Interviewer: The target is a carbonic anhydrase from Planctomycetota: MSFCTAINCMDGRIQLLVIPFLQTRFKAEFVDCITEPGPVRVFDQTTDPAMLKSILTRIDISVNHHGSSQIAVCAHPDCSGNPVEDEVQKAQLKKATAFLKETYPAVTVAGFWIESNQQPQEYC

The starting nanobody, numbered sequentially along its chain, is: QVQLVESVGGLVQPGDSLRLSCAASGPDVILMDEAWFRQVPGKEREFVSHITIADFTNYADSVEGRFTISRDSAKRTVYLQMNTLAPEDTAAYYCAASRKAPIDERLTSQYDSWGQGTLVTVSS

The predicted pose of the binder on its target:
């Protein structure tokens, strides 16, 4: 069995866009879904450390127990849990992706931007 | 800066048990991989045990089954329970931490914070 890790908004509108896309992009049979309302904001330095710990714990399970070697970080416009301008959210996406690349140097990490009703676009 | 402080070690008899603690202070201490190493004078520091953010553990062959690493996140403390101690366990014990998931947790170069060390002596 092969797994990848997806850190994504809980927004139901994008789940079926992200999951099949990542299965193909990462050639993974399963996608471990780690969701929060607007999770890229959590990697900003002003966020709640307990929430960041919770996300990192679930990533650790996906990487170290399931053997995921690829992590996707996802963001999308019109996010109620992160009501910032698109350019601000895109900057957060870059920062979250970079943080995870540094934290898991042996794992491939990519950031994806998902416009409404469109396939995810690799942004970073 | 992250600071790591080991508990006071001790002099024990063969077959005894001893529990070491490593108290961590500073920023982001709950987001770190932690480990125990030991050093006999004149030798390199050798790997003893490692614990991930999600509490997955591993051990050097020489201590597996006798030593247990654990974490109390609320106290920001990592423990090393050492059972069935033998004279060959005599060493200075060091706790170590890394903000990055180690590529090879057995290498001292993977850790960026270290305690001062504490001496454990098992009488012969």
């Amino acid at each position: 069995m092969s797994f990848c890790t997806a850190i994504n908004c809980m927004d139901g509108r994008i789940q079926l866009l992200v999951i099949p896309f990542l299965q193909t992009r990462f050639k993974a049979e399963f996608v471990d879904c780690i969701t929060e309302p607007g999770p890229v904001r959590v990697f900003d330095q002003t966020t709640d450390p307990a929430m960041l710990k919770s996300i990192l714990t679930r990533i650790d399970i996906s990487v170290n127990h399931h053997g995921s070697s690829q992590i996707a970080v996802c963001a999308h416009p019109d996010c109620s849990g992160n009501p910032v301008e698109d350019e601000v959210q895109k900057a957060q996406l870059k920062k979250a992706t970079a943080f995870l690349k540094e934290t898991y140097p042996a794992v491939t990490v990519a950031g994806f931007w998902i416009e409404s009703n469109q396939q995810p676009q690799e942004y970073c | 800066q992250v600071q790591l402080v080991e508990s006071v070690g001790g002099l024990v008899q063969p077959g005894d048990s001893l529990r070491l603690s490593c108290a961590a202070s500073g920023p982001d201490v709950i987001l770190m991989d932690e480990a125990w190493f030991r050093q006999v004078p004149g030798k390199e520091r050798e790997f003893v045990s490692h614990i991930t953010i999600a509490d997955f553990t591993n051990y050097a062959d020489s201590v597996e089954g006798r030593f247990t690493i654990s974490r109390d996140s609320a106290k920001r403390t990592v423990y090393l329970q050492m059972n069935t101690l033998a004279p060959e366990d005599t060493a200075a014990y060091y706790c170590a931490a890394s903000r990055k998931a180690p590529i090879d947790e057995r290498l001292t170069s993977q850790y960026d914070s270290w305690g001062q060390g504490t001496l454990v002596t098992v009488s012969s």

All structures and outcomes here come from computation, and none from experiment.

What does the binder substitution Ala54→Ser do in CDR2?

Designer: Predicted affinity rises. Ala54 rests against target Thr57 and Asp60, with a backbone hydrogen bond to Asp60. Serine keeps that bond and adds one from its hydroxyl to the same aspartate, which probably explains the gain. Nearby, binder Ile53 gains contact with Asp60, while binder Phe56 loses touch with target Asp60 and Ile61. This mutant becomes the baseline.

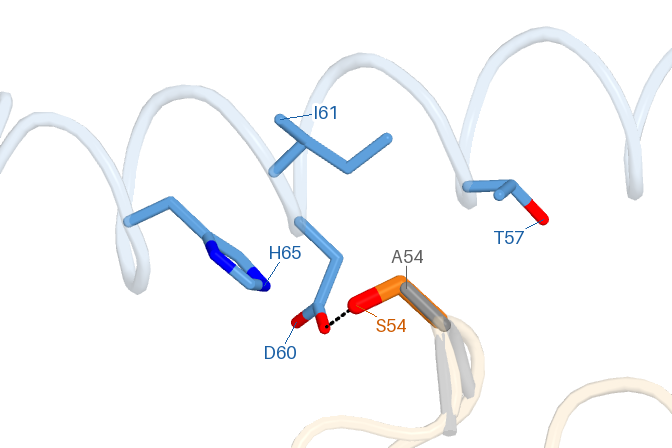
Ala54→Ser, with the old side chain gray, the new one orange, and target Thr57, Asp60, Ile61 and His65 blue. The close-ups each come from a single predicted structure, whose polar contacts are dashed; a bond that most other predictions lack is treated as absent in the text.

Interviewer: And Asp55→Gly, next door?

Designer: Predicted affinity falls sharply. Asp55 has no steady partner on the target, yet the mutant has no reliable docked model, so contacts don't explain this. Glycine may make CDR2 too flexible.

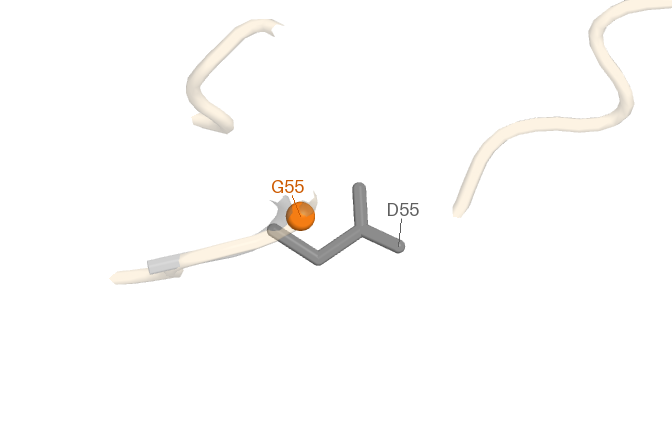
Asp55→Gly, with no target residue close enough to draw.

Interviewer: What about Ser54→Gln?

Designer: It underperforms badly in silico, with no convincing placement on the target. Glutamine can form hydrogen bonds too, but it is probably too long to meet target Asp60 as serine does.

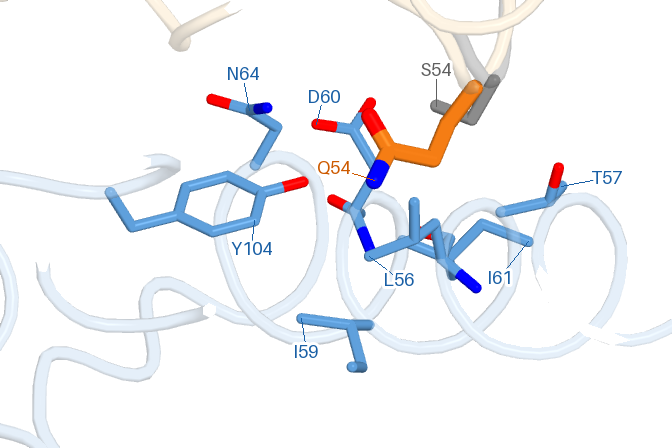
Ser54→Gln laid onto the baseline pose, near target Thr57, Asp60 and Ile61.

Interviewer: How does Ile53→Asp fare, also in CDR2?

Designer: Predicted affinity decreases steeply. Ile53 lies against target Leu56 and Asp60, whereas the mutant's position is uncertain. Aspartate would remove a hydrophobic contact and bring a negative charge close to another.

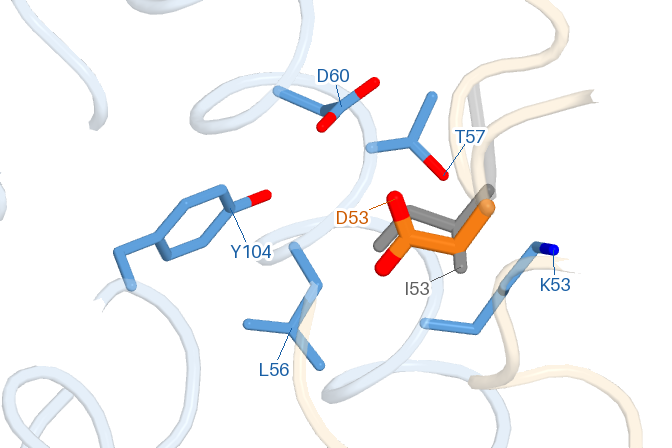
Ile53→Asp laid onto the baseline pose, near target Leu56, Thr57 and Asp60.

Interviewer: And its neighbor, with Thr52→Ile?

Designer: There is a large fall in predicted affinity, and no dependable complex emerges. Thr52 hydrogen-bonds to target Asp60. Isoleucine is similarly branched but bulkier and lacks the hydroxyl, which suggests that this aspartate needs its polar partner.

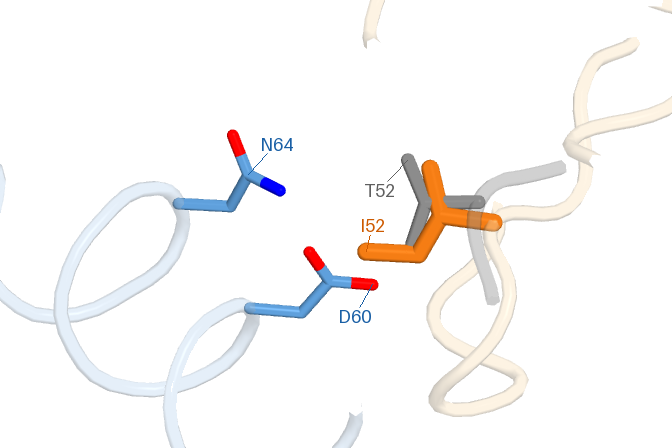
Thr52→Ile beside target Asp60 and Asn64.

Interviewer: Over in CDR3, what happens with Lys100→Glu?

Designer: The mutant underperforms in silico by a wide margin. Lys100 lies against target Glu102, and with glutamate there the binder cannot be placed with confidence. Repulsion between the two acids is a likely cause.

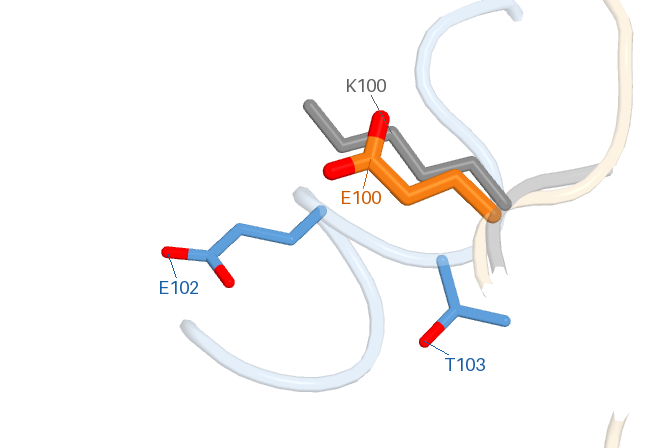
Lys100→Glu laid onto the baseline pose, near target Glu102 and Thr103.

Interviewer: And Lys100→Gln?

Designer: Predicted affinity decreases. In place of lysine's contact with target Glu102, glutamine hydrogen-bonds to that residue's backbone and touches target Pro105. These contacts apparently don't make up for the missing positive charge.

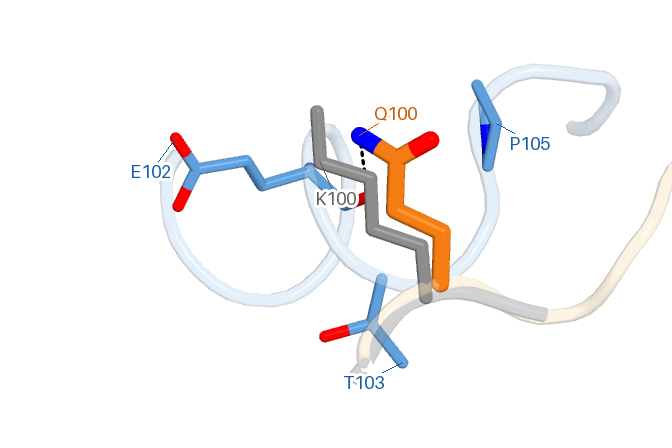
Lys100→Gln with target Glu102, Thr103 and Pro105.

Interviewer: What does Ile30→Leu do in CDR1?

Designer: Predicted affinity is essentially unchanged. Leucine still touches target Lys53, though without isoleucine's backbone hydrogen bond to it, and binder Asp33 now sits near the like charge of target Asp60. Either hydrophobic side chain seems acceptable, and the baseline keeps Ile30.

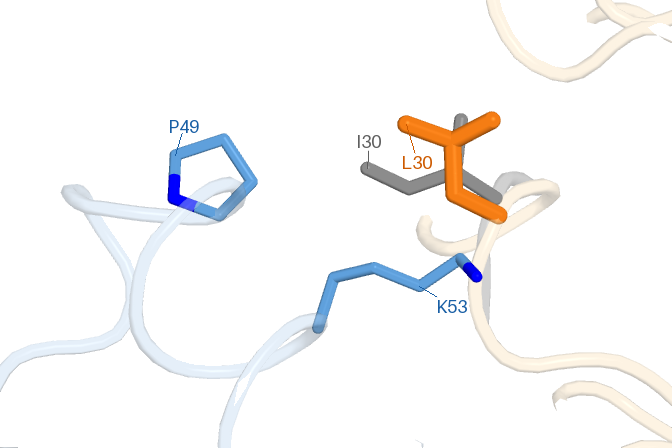
Ile30→Leu beside target Pro49 and Lys53.

Interviewer: Back in CDR2, how about Ile53→Val?

Designer: Predicted affinity falls a long way, and the binding geometry becomes unclear. Valine is hydrophobic and only one carbon smaller, but it may not reach target Leu56 and Asp60 as isoleucine does. Together with the aspartate mutant, this suggests that the site needs a close fit.

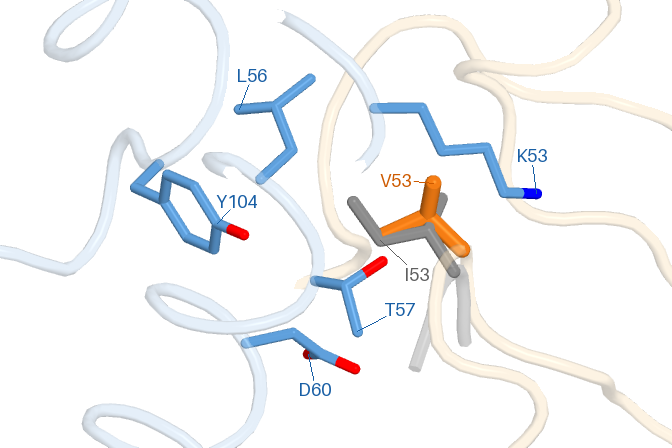
Ile53→Val with target Leu56, Thr57 and Asp60.

Interviewer: What comes of Ser54→Arg?

Designer: A large decrease in predicted affinity, with no trustworthy model of the complex. Arginine could in principle pair with target Asp60, but it probably cannot fit where serine makes its hydrogen bond.

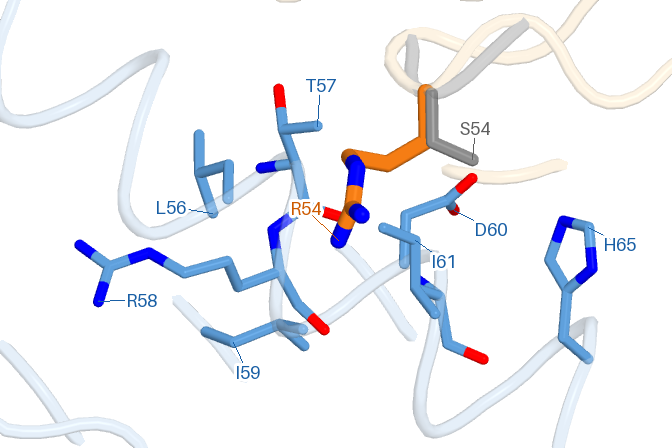
Ser54→Arg laid onto the baseline pose, near target Thr57, Asp60 and His65.

Interviewer: And Asp28→Glu in CDR1?

Designer: Predicted affinity stays about level. Asp28 only grazes target Gln45, and glutamate finds no lasting partner. Binder Ile30 loses its packing against target Lys53, as does binder Leu31 against target Leu56, at no evident cost. Asp28 stays.

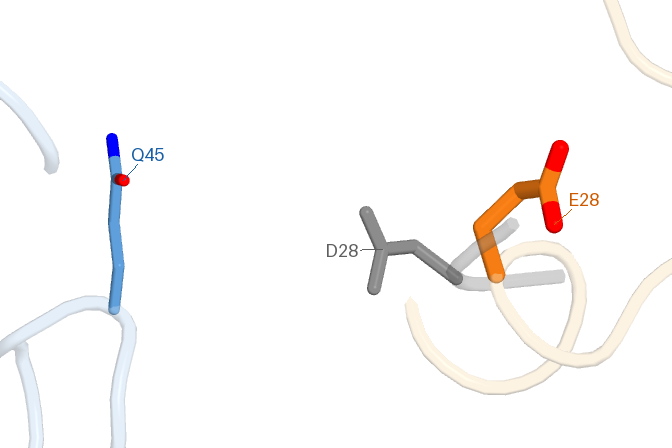
Asp28→Glu near target Gln45.

Interviewer: How does Lys100→Thr compare with the baseline?

Designer: It underperforms in silico. Threonine touches target Glu102 as lysine does, so contact alone seems insufficient. Charge fits the pattern here: the neutral replacements lose ground, and the negative one loses much more.

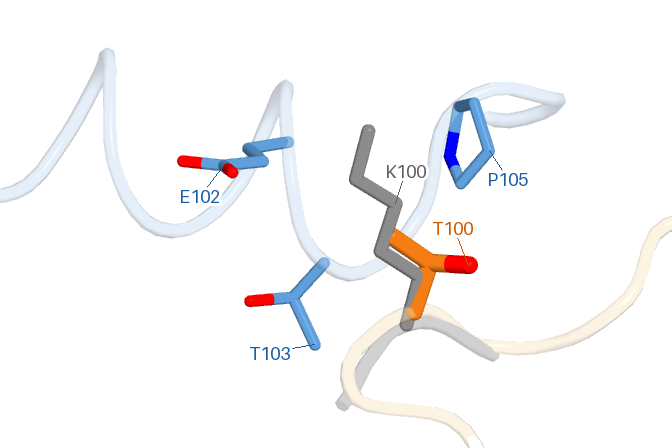
Lys100→Thr with target Glu102, Thr103 and Pro105.

Interviewer: What about Phe56→Gly in CDR2?

Designer: Predicted affinity decreases greatly. The phenylalanine ring leans on target Asn64 and His65, and without it no clear docking arrangement appears. Glycine offers no replacement surface and may also loosen the loop.

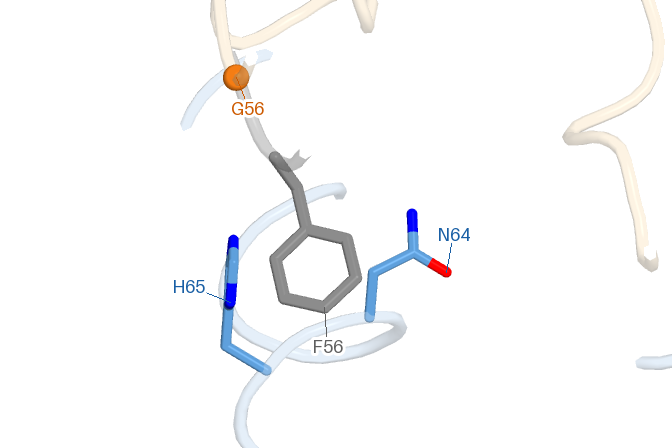
Phe56→Gly beside target Asn64 and His65.

Interviewer: And Ser54→Met?

Designer: This mutant strongly underperforms in silico, and its orientation on the target is unresolved. Methionine cannot replace serine's hydroxyl bond to target Asp60. Since glutamine, arginine and methionine differ in chemistry but are all long, limited room is the simplest inference.

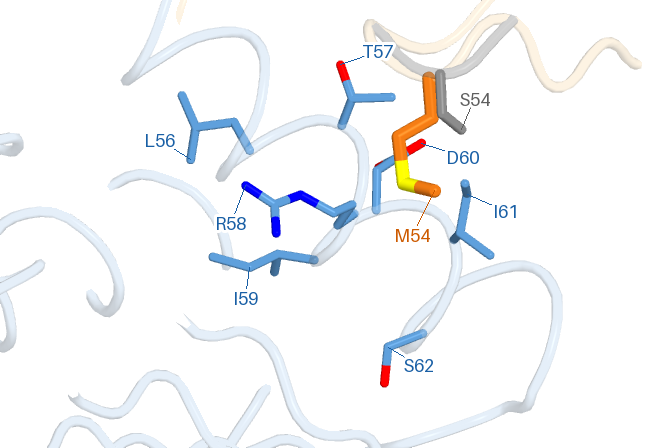
Ser54→Met laid onto the baseline pose, near target Thr57, Asp60 and Ile61.

Interviewer: What does Asp28→His do?

Designer: Predicted affinity falls. Histidine makes fuller contact with target Gln45 than aspartate does, so the contacts don't account for the loss. As glutamate is tolerated, a negative charge may be useful here.

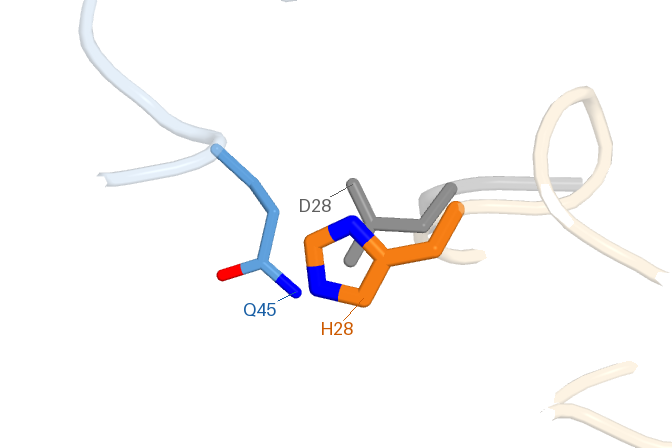
Asp28→His near target Gln45.

Interviewer: How about Arg99→His in CDR3?

Designer: Predicted affinity increases. Both residues merely brush target Thr103, so the contacts leave the reason open. His99 joins Ser54 in the baseline.

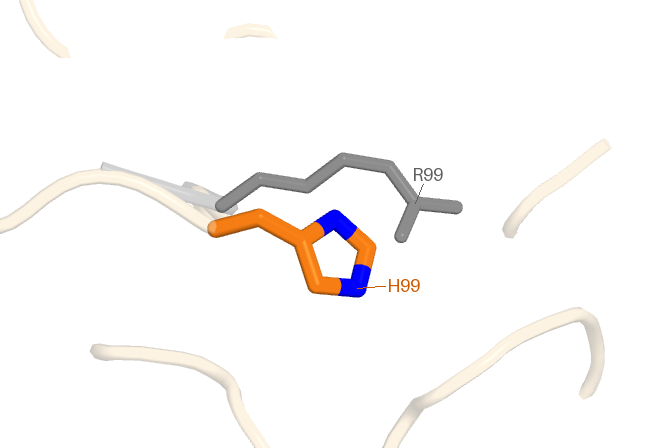
Arg99→His, with no target residue near enough to show.

Interviewer: And Met32→Ile in CDR1?

Designer: It outperforms the baseline in silico by a wide margin. Methionine has no consistent contact, whereas isoleucine nestles against target Leu56 and Thr103. Its branched, hydrophobic side chain plausibly fills the space between these helical residues.

The neighbors adjust too, and may contribute. Binder Ile30 gains contact with target Leu52 and Leu56 but loses its backbone hydrogen bond to Lys53. Binder Leu31 lets go of target Leu52 and Lys53, and binder Ile53 reaches target Thr57. Ile32 is kept.

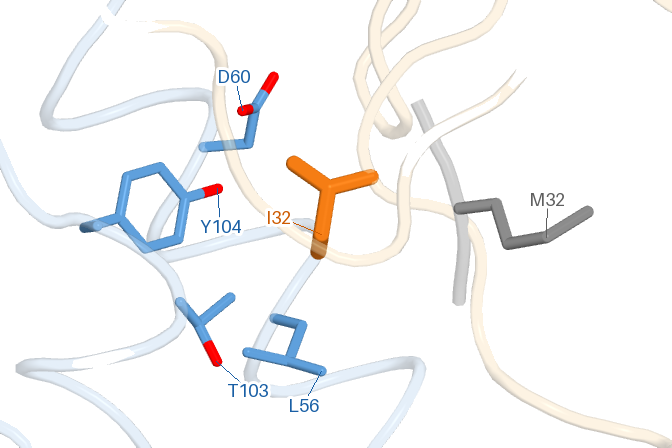
Met32→Ile with target Leu56, Asp60, Thr103 and Tyr104.

Interviewer: Which design comes out best overall?

Designer: The one carrying Ala54→Ser, Arg99→His and Met32→Ile. Its predicted affinity is far above that of the starting nanobody, and its interface is modelled with confidence. Its sequence is: QVQLVESVGGLVQPGDSLRLSCAASGPDVILIDEAWFRQVPGKEREFVSHITISDFTNYADSVEGRFTISRDSAKRTVYLQMNTLAPEDTAAYYCAASHKAPIDERLTSQYDSWGQGTLVTVSS

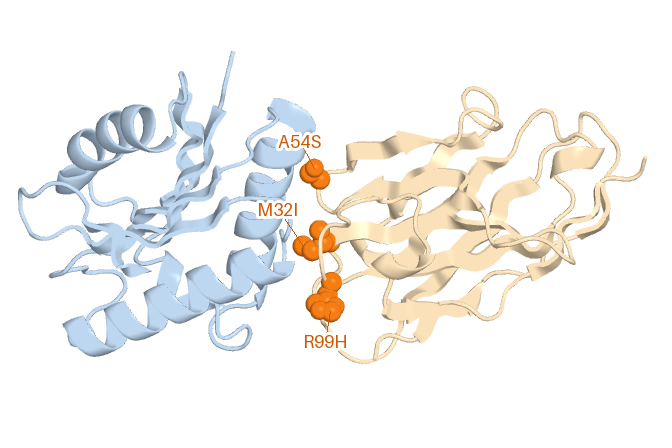
The final complex, with the target pale blue, the binder pale orange, and the side chains from Met32→Ile, Ala54→Ser and Arg99→His as orange spheres.

Interviewer: So what does this target want from a binder?

Designer: The predictions favor small hydroxyl side chains around target Asp60. Binder Thr52 and Ser54 both hydrogen-bond to it, and in the final model Ser54 also bonds to target His65. Around target Leu56 they favor closely fitting hydrophobic residues: isoleucine at binder positions 30, 32 and 53, with leucine tolerated at 30 in an earlier baseline. Binder Phe56 supplies a broad ring against target Asn64 and His65.

In CDR3 they favor a positive charge at position 100, where lysine forms a salt bridge with target Glu102 in the final model. Binder Ala101 pairs backbone to backbone with target Thr103 and touches Tyr104, while binder Ile103 meets target Pro105, though no mutant probes either position. Histidine is preferred to arginine at binder position 99, for unclear reasons.

On the binder, the predictions argue against long side chains at 54, valine or aspartate at 53, isoleucine at 52, glycine at 55 or 56, histidine at 28, and neutral or especially acidic residues at 100.